# Substitutions in a nanobody against a polyketide cyclase

The target was a polyketide cyclase from Flavobacteriaceae.

Target sequence: MKINKTLKVNATASKVWEVLYTNYGDACDWASTVNESKIRNVDNSPYEGRTCSTSFGDVSEIIDHVDEEKMELQYHLDDTPFIMKAATAKWRVKSTSVNTSEVTMNLDATLATIPGILMGWMIKPKMRKDIHQTIDDLKYYIETGKQSEAKIKSDTKYIKKKGNKAA

Starting nanobody, numbered sequentially along the chain: QVQLVESGGGLVQPGGSLRLSCAASRSIDNFWLVGWYRQAPGKERESVASHILDDLIYYADSVKGRFTISRDNAKNTVYLQMNSLKPEDTAVYYCTTQTRNEPDPSWGQGTQVTVSS

Predicted structure:
């Protein structure tokens, strides 16, 4: 599965970069697919990672490369659920004017083969839709300072699920 | 391994209703698929209704508007409400679940539904 998305953000590139990289552990503040996140130390790496509770399962997102001058960020998934065999994400931020920027996201993911009887053919379109929504949530959060409707709904469902579990 | 026990099957007249239950041996909150499947004699097992991820619900065309899937996570139970039953709904109905962290689904033993005049 590959996703390539570019969007215009009515904010400075520095503001976008702050949300994406400087506050790497705070993805749960804006991303509808991420309900909890926190910084994780990575042994023998110049970079940090983050642990995430996502709509698709719990994962670690381990930074492979950062170029702060070019505003480029690449990370891969580790400790993945069975459905996600491998994934690499790349973000790039480019200033387009004094108060506007362009954000590009590339995702390359290898999904597990799920039999058709187990509704495997429905999973990929759903994941694609949710990932596209999360990229749009970034724009909404940066431009308004507020969480999107999709983010609020996702967190509400997540809280209900945890409240239904015994301690 | 999750153990699944179906109940609520039986003999019913056309136009009648049944409610199937599937009790899971542990929490179903972390399941990416919870669903009902059926197999009629001489046919392959087919999907009837499924709850997928947090908000995707599937119904087979043959049951849309007549069947409703629901779940009660506090009781670790999945339901299938079957209304306006037809003879072609006659089958063994199976419950299945699959977690995000395990490759193999769990299946129940099945419960017989017979719709006959």
């Amino acid at each position: 599965m590959k996703i390539n998305k570019t969007l215009k953000v009515n904010a400075t590139a520095s503001k976008v970069w702050e949300v994406l990289y400087t506050n790497y552990g705070d993805a749960c503040d804006w991303a509808s697919t991420v309900n909890e996140s926190k910084i994780r130390n990575v042994d023998n790496s110049p970079y940090e990672g983050r642990t995430c509770s996502t709509s698709f399962g719990d994962v670690s997102e381990i930074i492979d490369h950062v170029d702060e001058e070019k505003m480029e960020l690449q990370y891969h998934l580790d400790d993945t659920p069975f459905i996600m065999k491998a994934a690499t994400a790349k973000w790039r931020v480019k200033s387009t004017s004094v108060n506007t920027s362009e954000v590009t996201m590339n995702l390359d993911a290898t999904l597990a083969t799920i039999p058709g009887i187990l509704m495997g053919w429905m999973i990929k379109p759903k994941m694609r839709k949710d990932i596209h929504q999360t990229i749009d949530d970034l724009k909404y959060y940066i431009e308004t300072g507020k969480q999107s409707e999709a983010k609020i709904k996702s967190d509400t469902k997540y809280i209900k699920k945890k409240g239904n579990k015994a301690a | 391994q999750v153990q699944l026990v179906e109940s609520g099957g039986g003999l019913v007249q056309p136009g009648g209703s049944l409610r199937l239950s599937c009790a899971a041996s542990r929490s179903i909150d972390n399941f990416w698929l919870v669903g009902w499947y059926r197999q009629a004699p001489g046919k392959e097992r087919e999907s009837v209704a499924s709850h997928i991820l947090d908000d995707l619900i599937y119904y087979a065309d043959s049951v849309k508007g007549r069947f409703t899937i629901s779940r009660d996570n506090a009781k670790n139970t999945v339901y299938l409400q079957m209304n306006s039953l037809k003879p072609e709904d006659t089958a063994v109905y199976y419950c299945t679940t699959q977690t995000r962290n395990e490759p193999d689904p769990s299946w129940g033993q099945g419960t017989q539904v017979t719709v006959s005049s």

All structures and effects on binding were inferred from computational predictions, not measured.

## CDR3 and its neighboring loops

Step 1 introduced Y58→A, R100→K and E102→D into the binder. Y58 had rested on target M119, W121 and M122, R100 had met target G57 and the F82 backbone, and E102 had grazed F82. Relative to the starting design, the trio was predicted to disfavor complex formation. The variant could not be placed reliably, though alanine may have left the hydrophobic patch uncovered.

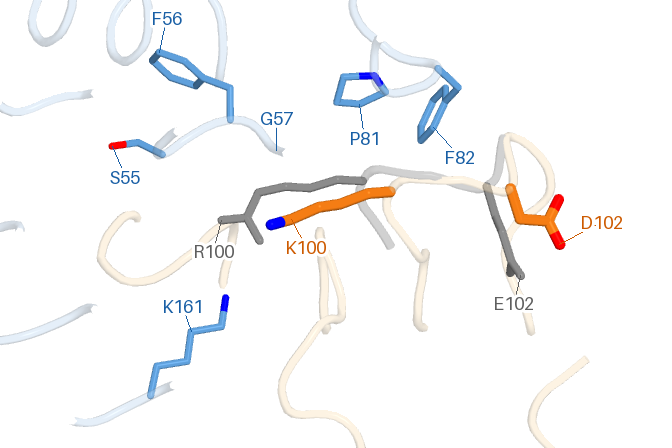
R100→K and E102→D near target G57, F82 and K161, with old side chains gray, new ones orange and target residues blue. Here and below, any dashes link polar atoms that lie close in one sampled model; only those that persist from model to model count as bonds in the text.

Step 2 combined S27→N, D55→E and R100→Y. S27 had brushed target K165, D55 had formed salt bridges with target K126 and K157, and R100 had sat near target K161. The prediction showed no appreciable change, so the start remained the working design. Y100 gained target F56 and a hydrogen bond to the target S55 backbone, while E55 bridged only K126. Gains and losses may have cancelled.

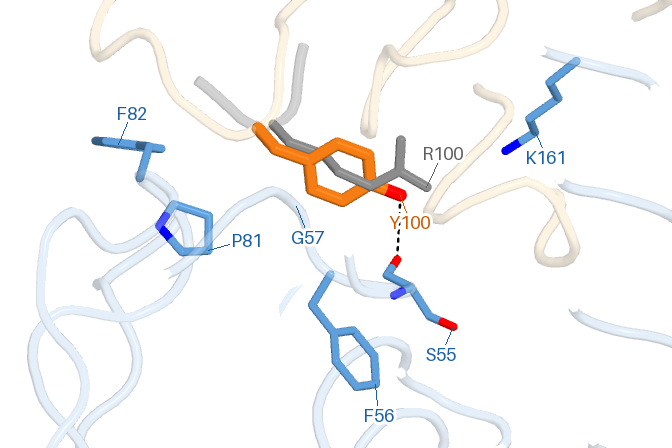
R100→Y beside target S55, F56, G57 and K161.

Step 3 made T99→I and N101→R, where both old residues had only skimmed target F82. As modelled, this variant might well bind less tightly than the working design. No dependable pose emerged, and those faint contacts did not explain the loss.

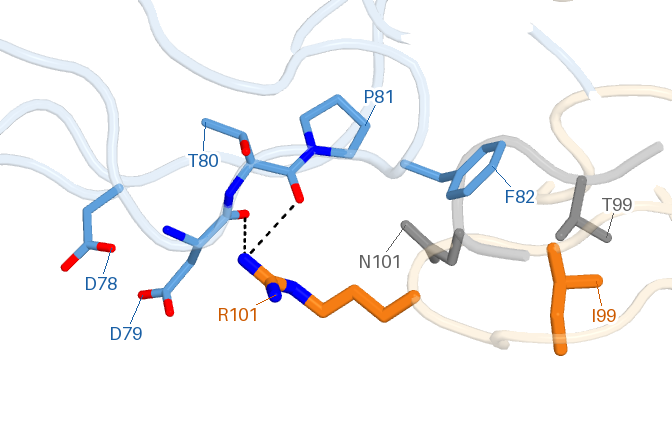
T99→I and N101→R near target D78 through F82.

Step 4 tried D29→K, W32→L and D55→A. D29 had touched target K165, W32 had covered target F82 and I123, and D55 had paired with target K126 and K157. The computed verdict was severe impairment. The binding geometry was uncertain, but removing two acids and adding a lysine plausibly suited this lysine-rich surface poorly.

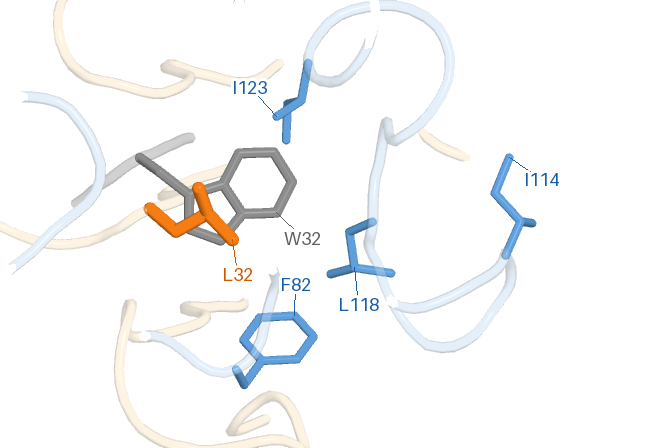
W32→L among target F82, I114, L118 and I123.

Step 5 brought in D29→Y, R100→Y and N101→K. The old residues had lain against target K165, against target G57 and lightly against target F82, respectively. With these substitutions, the nanobody became a tighter predicted binder and the new working design. Y29 leaned on target K161, while Y100 contacted target F56, G57 and P81 and hydrogen-bonded to the target S55 and F82 backbones. Removing arginine's repulsion with K161 may have helped, although step 2 had included the same substitution without a net gain.

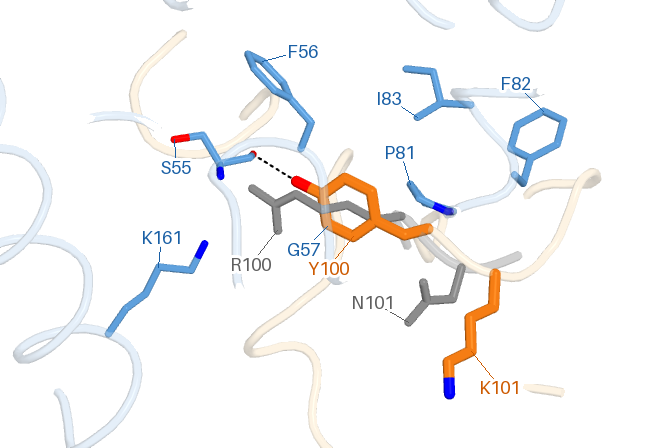
R100→Y and N101→K near target F56, P81, F82 and K161.

## The methionine patch

Step 6 paired Y58→L with P105→I. Y58 had covered target M119, W121 and M122, and P105 had touched target L118. Predicted binding deteriorated sharply. With no trustworthy pose, the loss of tyrosine's broad ring and the loss of proline's rigidity both remained possible causes.

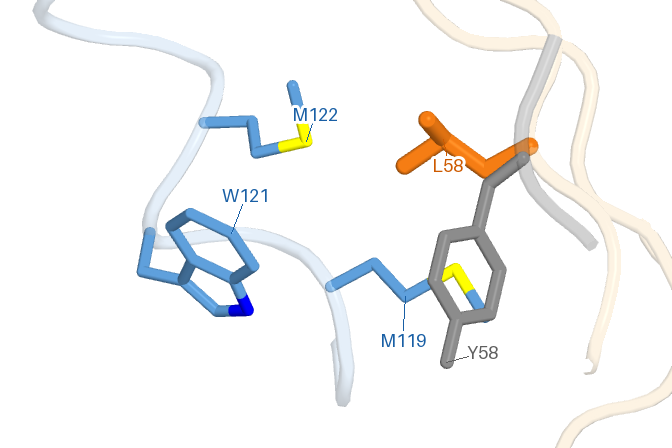
Y58→L against target M119, W121 and M122.

Step 7 introduced L56→F and Y58→R. L56 had contacted target M122 and K126, beside the patch under Y58. Relative to the working design, the pair seemed to leave modelled complex formation about the same, and it was not kept. Binder F56 touched target M122, and R58 retained target M119 and W121. Arginine's long chain and flat end may have partly replaced the ring.

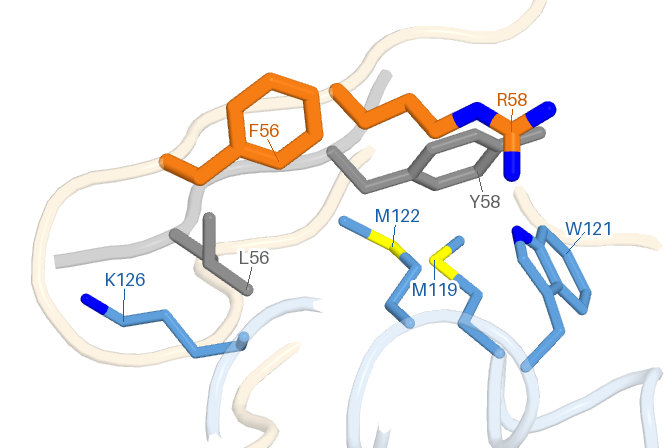
L56→F and Y58→R beside target M119, W121, M122 and K126.

Step 8 combined D55→S, Y58→K and P105→S. The old residues had engaged the target's K126 and K157, its methionine patch and its L118, respectively. The result was a large predicted regression from the working design. The complex was too uncertain to read, but serine could not have preserved aspartate's salt bridges, a possible contributor.

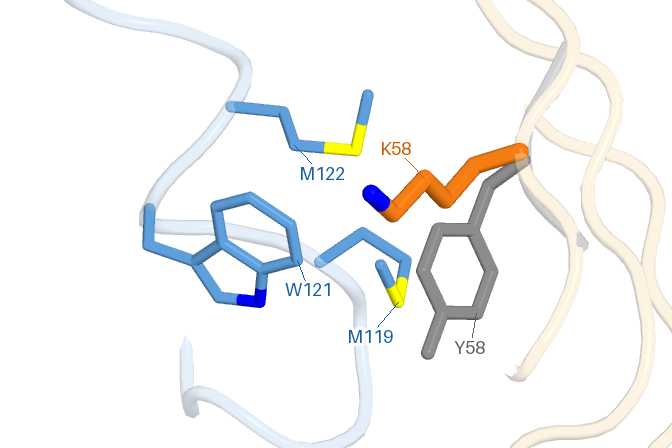
Y58→K, overlaid on the earlier design's pose, near target M119, W121 and M122.

## CDR1, CDR2 and the target lysines

Step 9 made Y29→F, Q98→T and K101→G. Y29 had rested on target K161, Q98 had grazed target F82 and L118, and K101 had grazed F82. By prediction, this variant might well bind less tightly than the working design. F29 reached target K161 and K165, T98 made no lasting contact, and G101 skimmed target T80 through F82. Binder W32 and L33 lost target I123 and L118, suggesting disturbed hydrophobic packing.

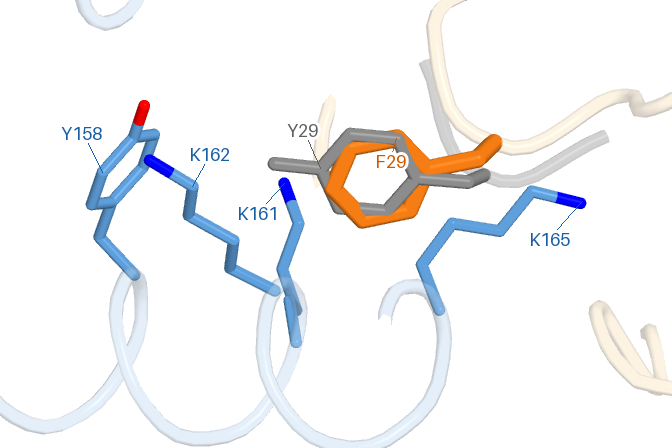
Y29→F near target Y158, K161, K162 and K165.

Step 10 tried D55→W and E102→L. D55 had bridged target K126 and K157, whereas E102 had scarcely met target F82. The computed verdict for binding was heavy impairment. No reliable arrangement was found, but a bulky, uncharged ring was probably a poor partner for two lysines.

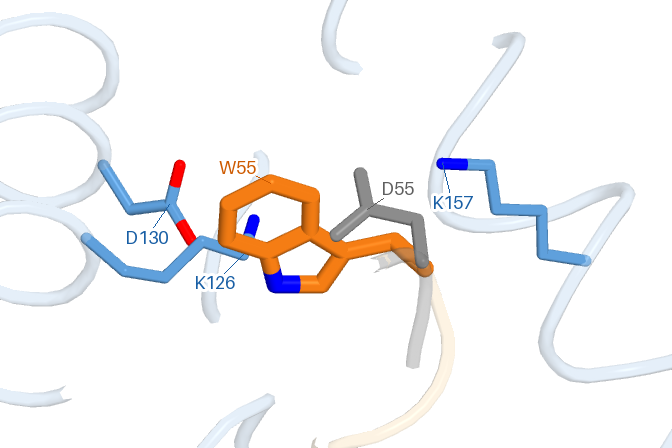
D55→W, overlaid on the earlier design's pose, near target K126, D130 and K157.

Step 11 joined D54→G with L56→Y. D54 had brushed target S55 and K161, and L56 had lain against target M122 and K126. Once both were introduced, the nanobody became a weaker predicted binder. G54 only grazed K161, and Y56 kept M122 but lost K126. Step 7 had tolerated that same loss, so glycine's flexibility or tyrosine's hydroxyl may have mattered more.

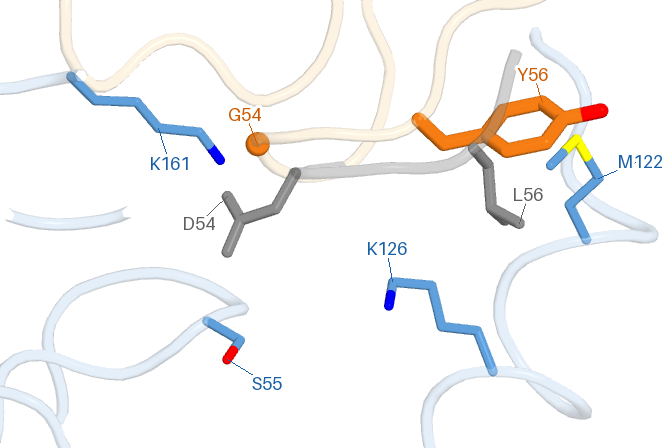
D54→G and L56→Y near target S55, M122, K126 and K161.

Step 12 paired I52→P with D54→G. I52 had pressed against target M119 and M122, and D54 had lightly touched target S55 and K161. For this variant, expected binding deteriorated. Its placement was unresolved, but proline and glycine so close together could have reshaped CDR2.

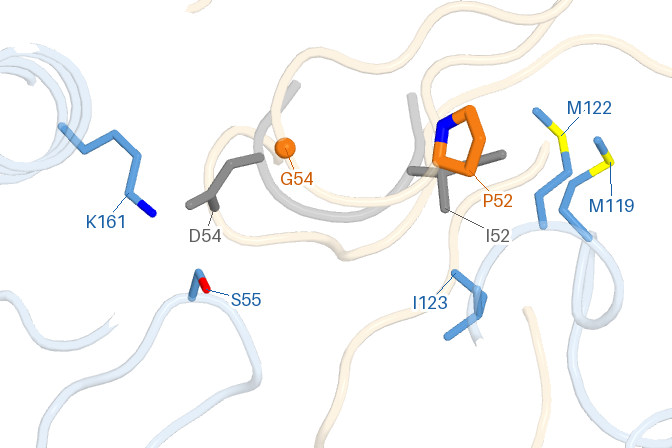
I52→P and D54→G near target S55, M119, M122 and K161.

Step 13 introduced S27→N and W32→F. S27 had lacked a stable contact, while W32 had touched target I114 and I123. Relative to the working design, the pair was predicted to favor complex formation, and both were carried forward. N27 found no steady partner, but F32 kept both isoleucines and added target F82 and I83. The smaller ring may have fitted better, though neither substitution was tested alone.

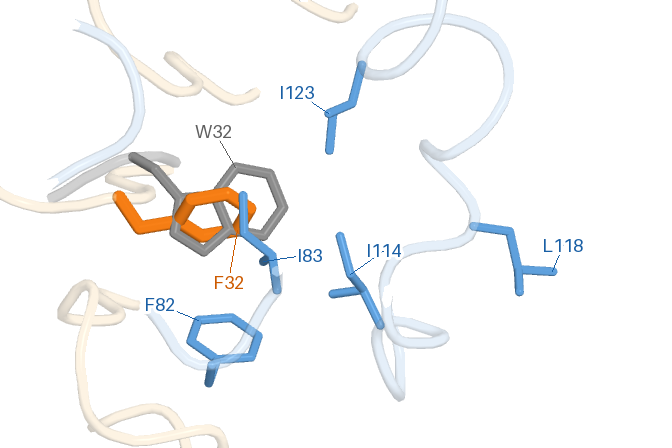
W32→F among target F82, I83, I114 and I123.

Step 14 made Y29→L and D55→Y. Y29 had spanned target K161, K162 and K165, and D55 had bridged target K126 and K157. The prediction was a steep regression from the working design. L29 retained only K161, while Y55 lay against both its lysines and hydrogen-bonded to target D130. These contacts apparently could not replace the salt bridges and the wider reach of Y29.

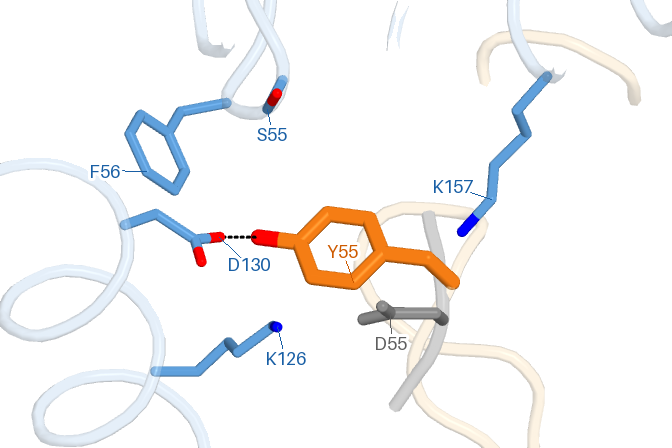
D55→Y beside target K126, D130 and K157.

## The target's F82 loop and the charged edge

Step 15 combined Q98→N and Y100→P. Q98 had contacted target F82, and Y100 had covered target F56, G57 and P81 while bonding backbone to backbone with F82. As modelled, this variant might well bind more tightly, and it became the working design. N98 only brushed target F82 and L118. P100 gave up F56 but kept the other contacts, binder K101 gained target T80, and binder F31 and L53 gained target K161. Proline may have steadied the loop in a suitable shape.

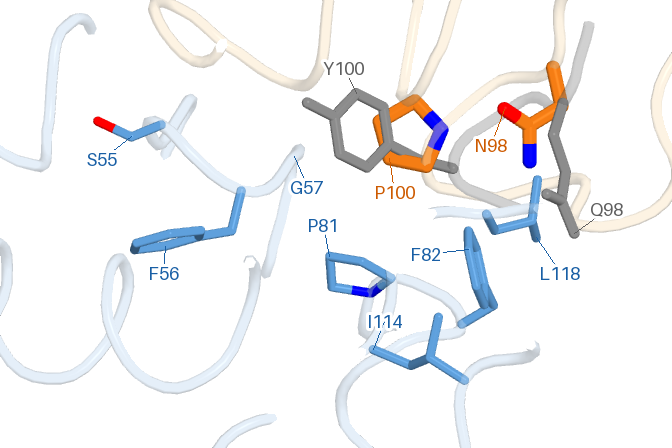
Q98→N and Y100→P near target G57, P81, F82 and L118.

Step 16 tried D55→E and E102→S. D55 had paired with target K126 and K157, and E102 had made no consistent contact. The computed verdict was major impairment. S102 grazed target F82. E55 kept both salt bridges but approached the like-charged target D130, while binder F31 and L53 lost contacts with target K161. The longer acid may have fitted poorly here, although step 2 had tolerated it in another background.

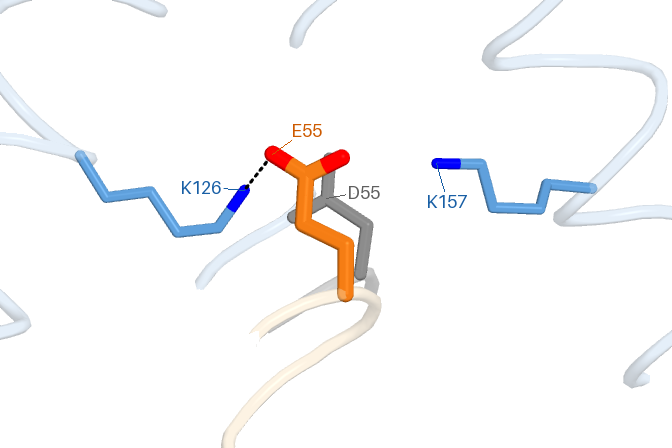
D55→E beside target K126 and K157.

## The whole interface

The best design carried S27→N, D29→Y, W32→F, Q98→N, R100→P and N101→K. Its predicted binding was far better than the start's, with moderate confidence in the interface.

Final sequence: QVQLVESGGGLVQPGGSLRLSCAASRNIYNFFLVGWYRQAPGKERESVASHILDDLIYYADSVKGRFTISRDNAKNTVYLQMNSLKPEDTAVYYCTTNTPKEPDPSWGQGTQVTVSS

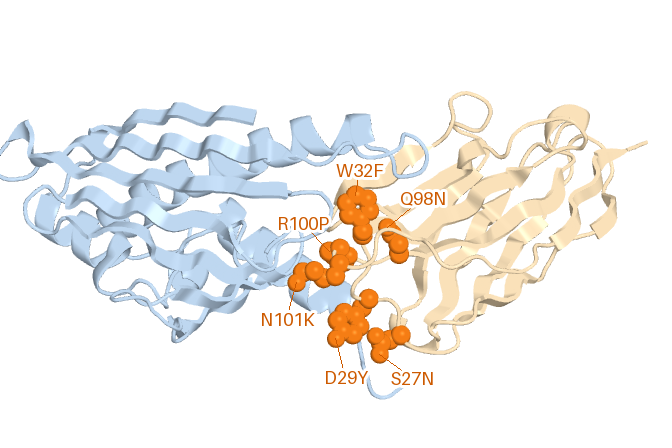
The final complex, with the target pale blue, the binder pale orange and side chains that differ from the start as orange spheres.

Because substitutions always came in groups, preferences at single positions remained inferences. The predictions favored tyrosine at binder position 29, along the target's C-terminal lysines, and phenylalanine at 32, against target F82, I83 and I123. At 100 they favored an uncharged residue, proline in the best design, that preserved the backbone bond to target F82, with binder K101 alongside target T80 and P81.

In CDR2, they favored keeping I52, L56 and Y58 over the target's methionine patch, with aspartates at 54 and 55 facing target K126 and K157. Phenylalanine at 56 together with arginine at 58 was tolerated. The combinations to avoid were those that removed the charge at 55, put alanine, leucine or lysine at 58, placed proline at 52 or glycine at 54, or replaced P105 in CDR3.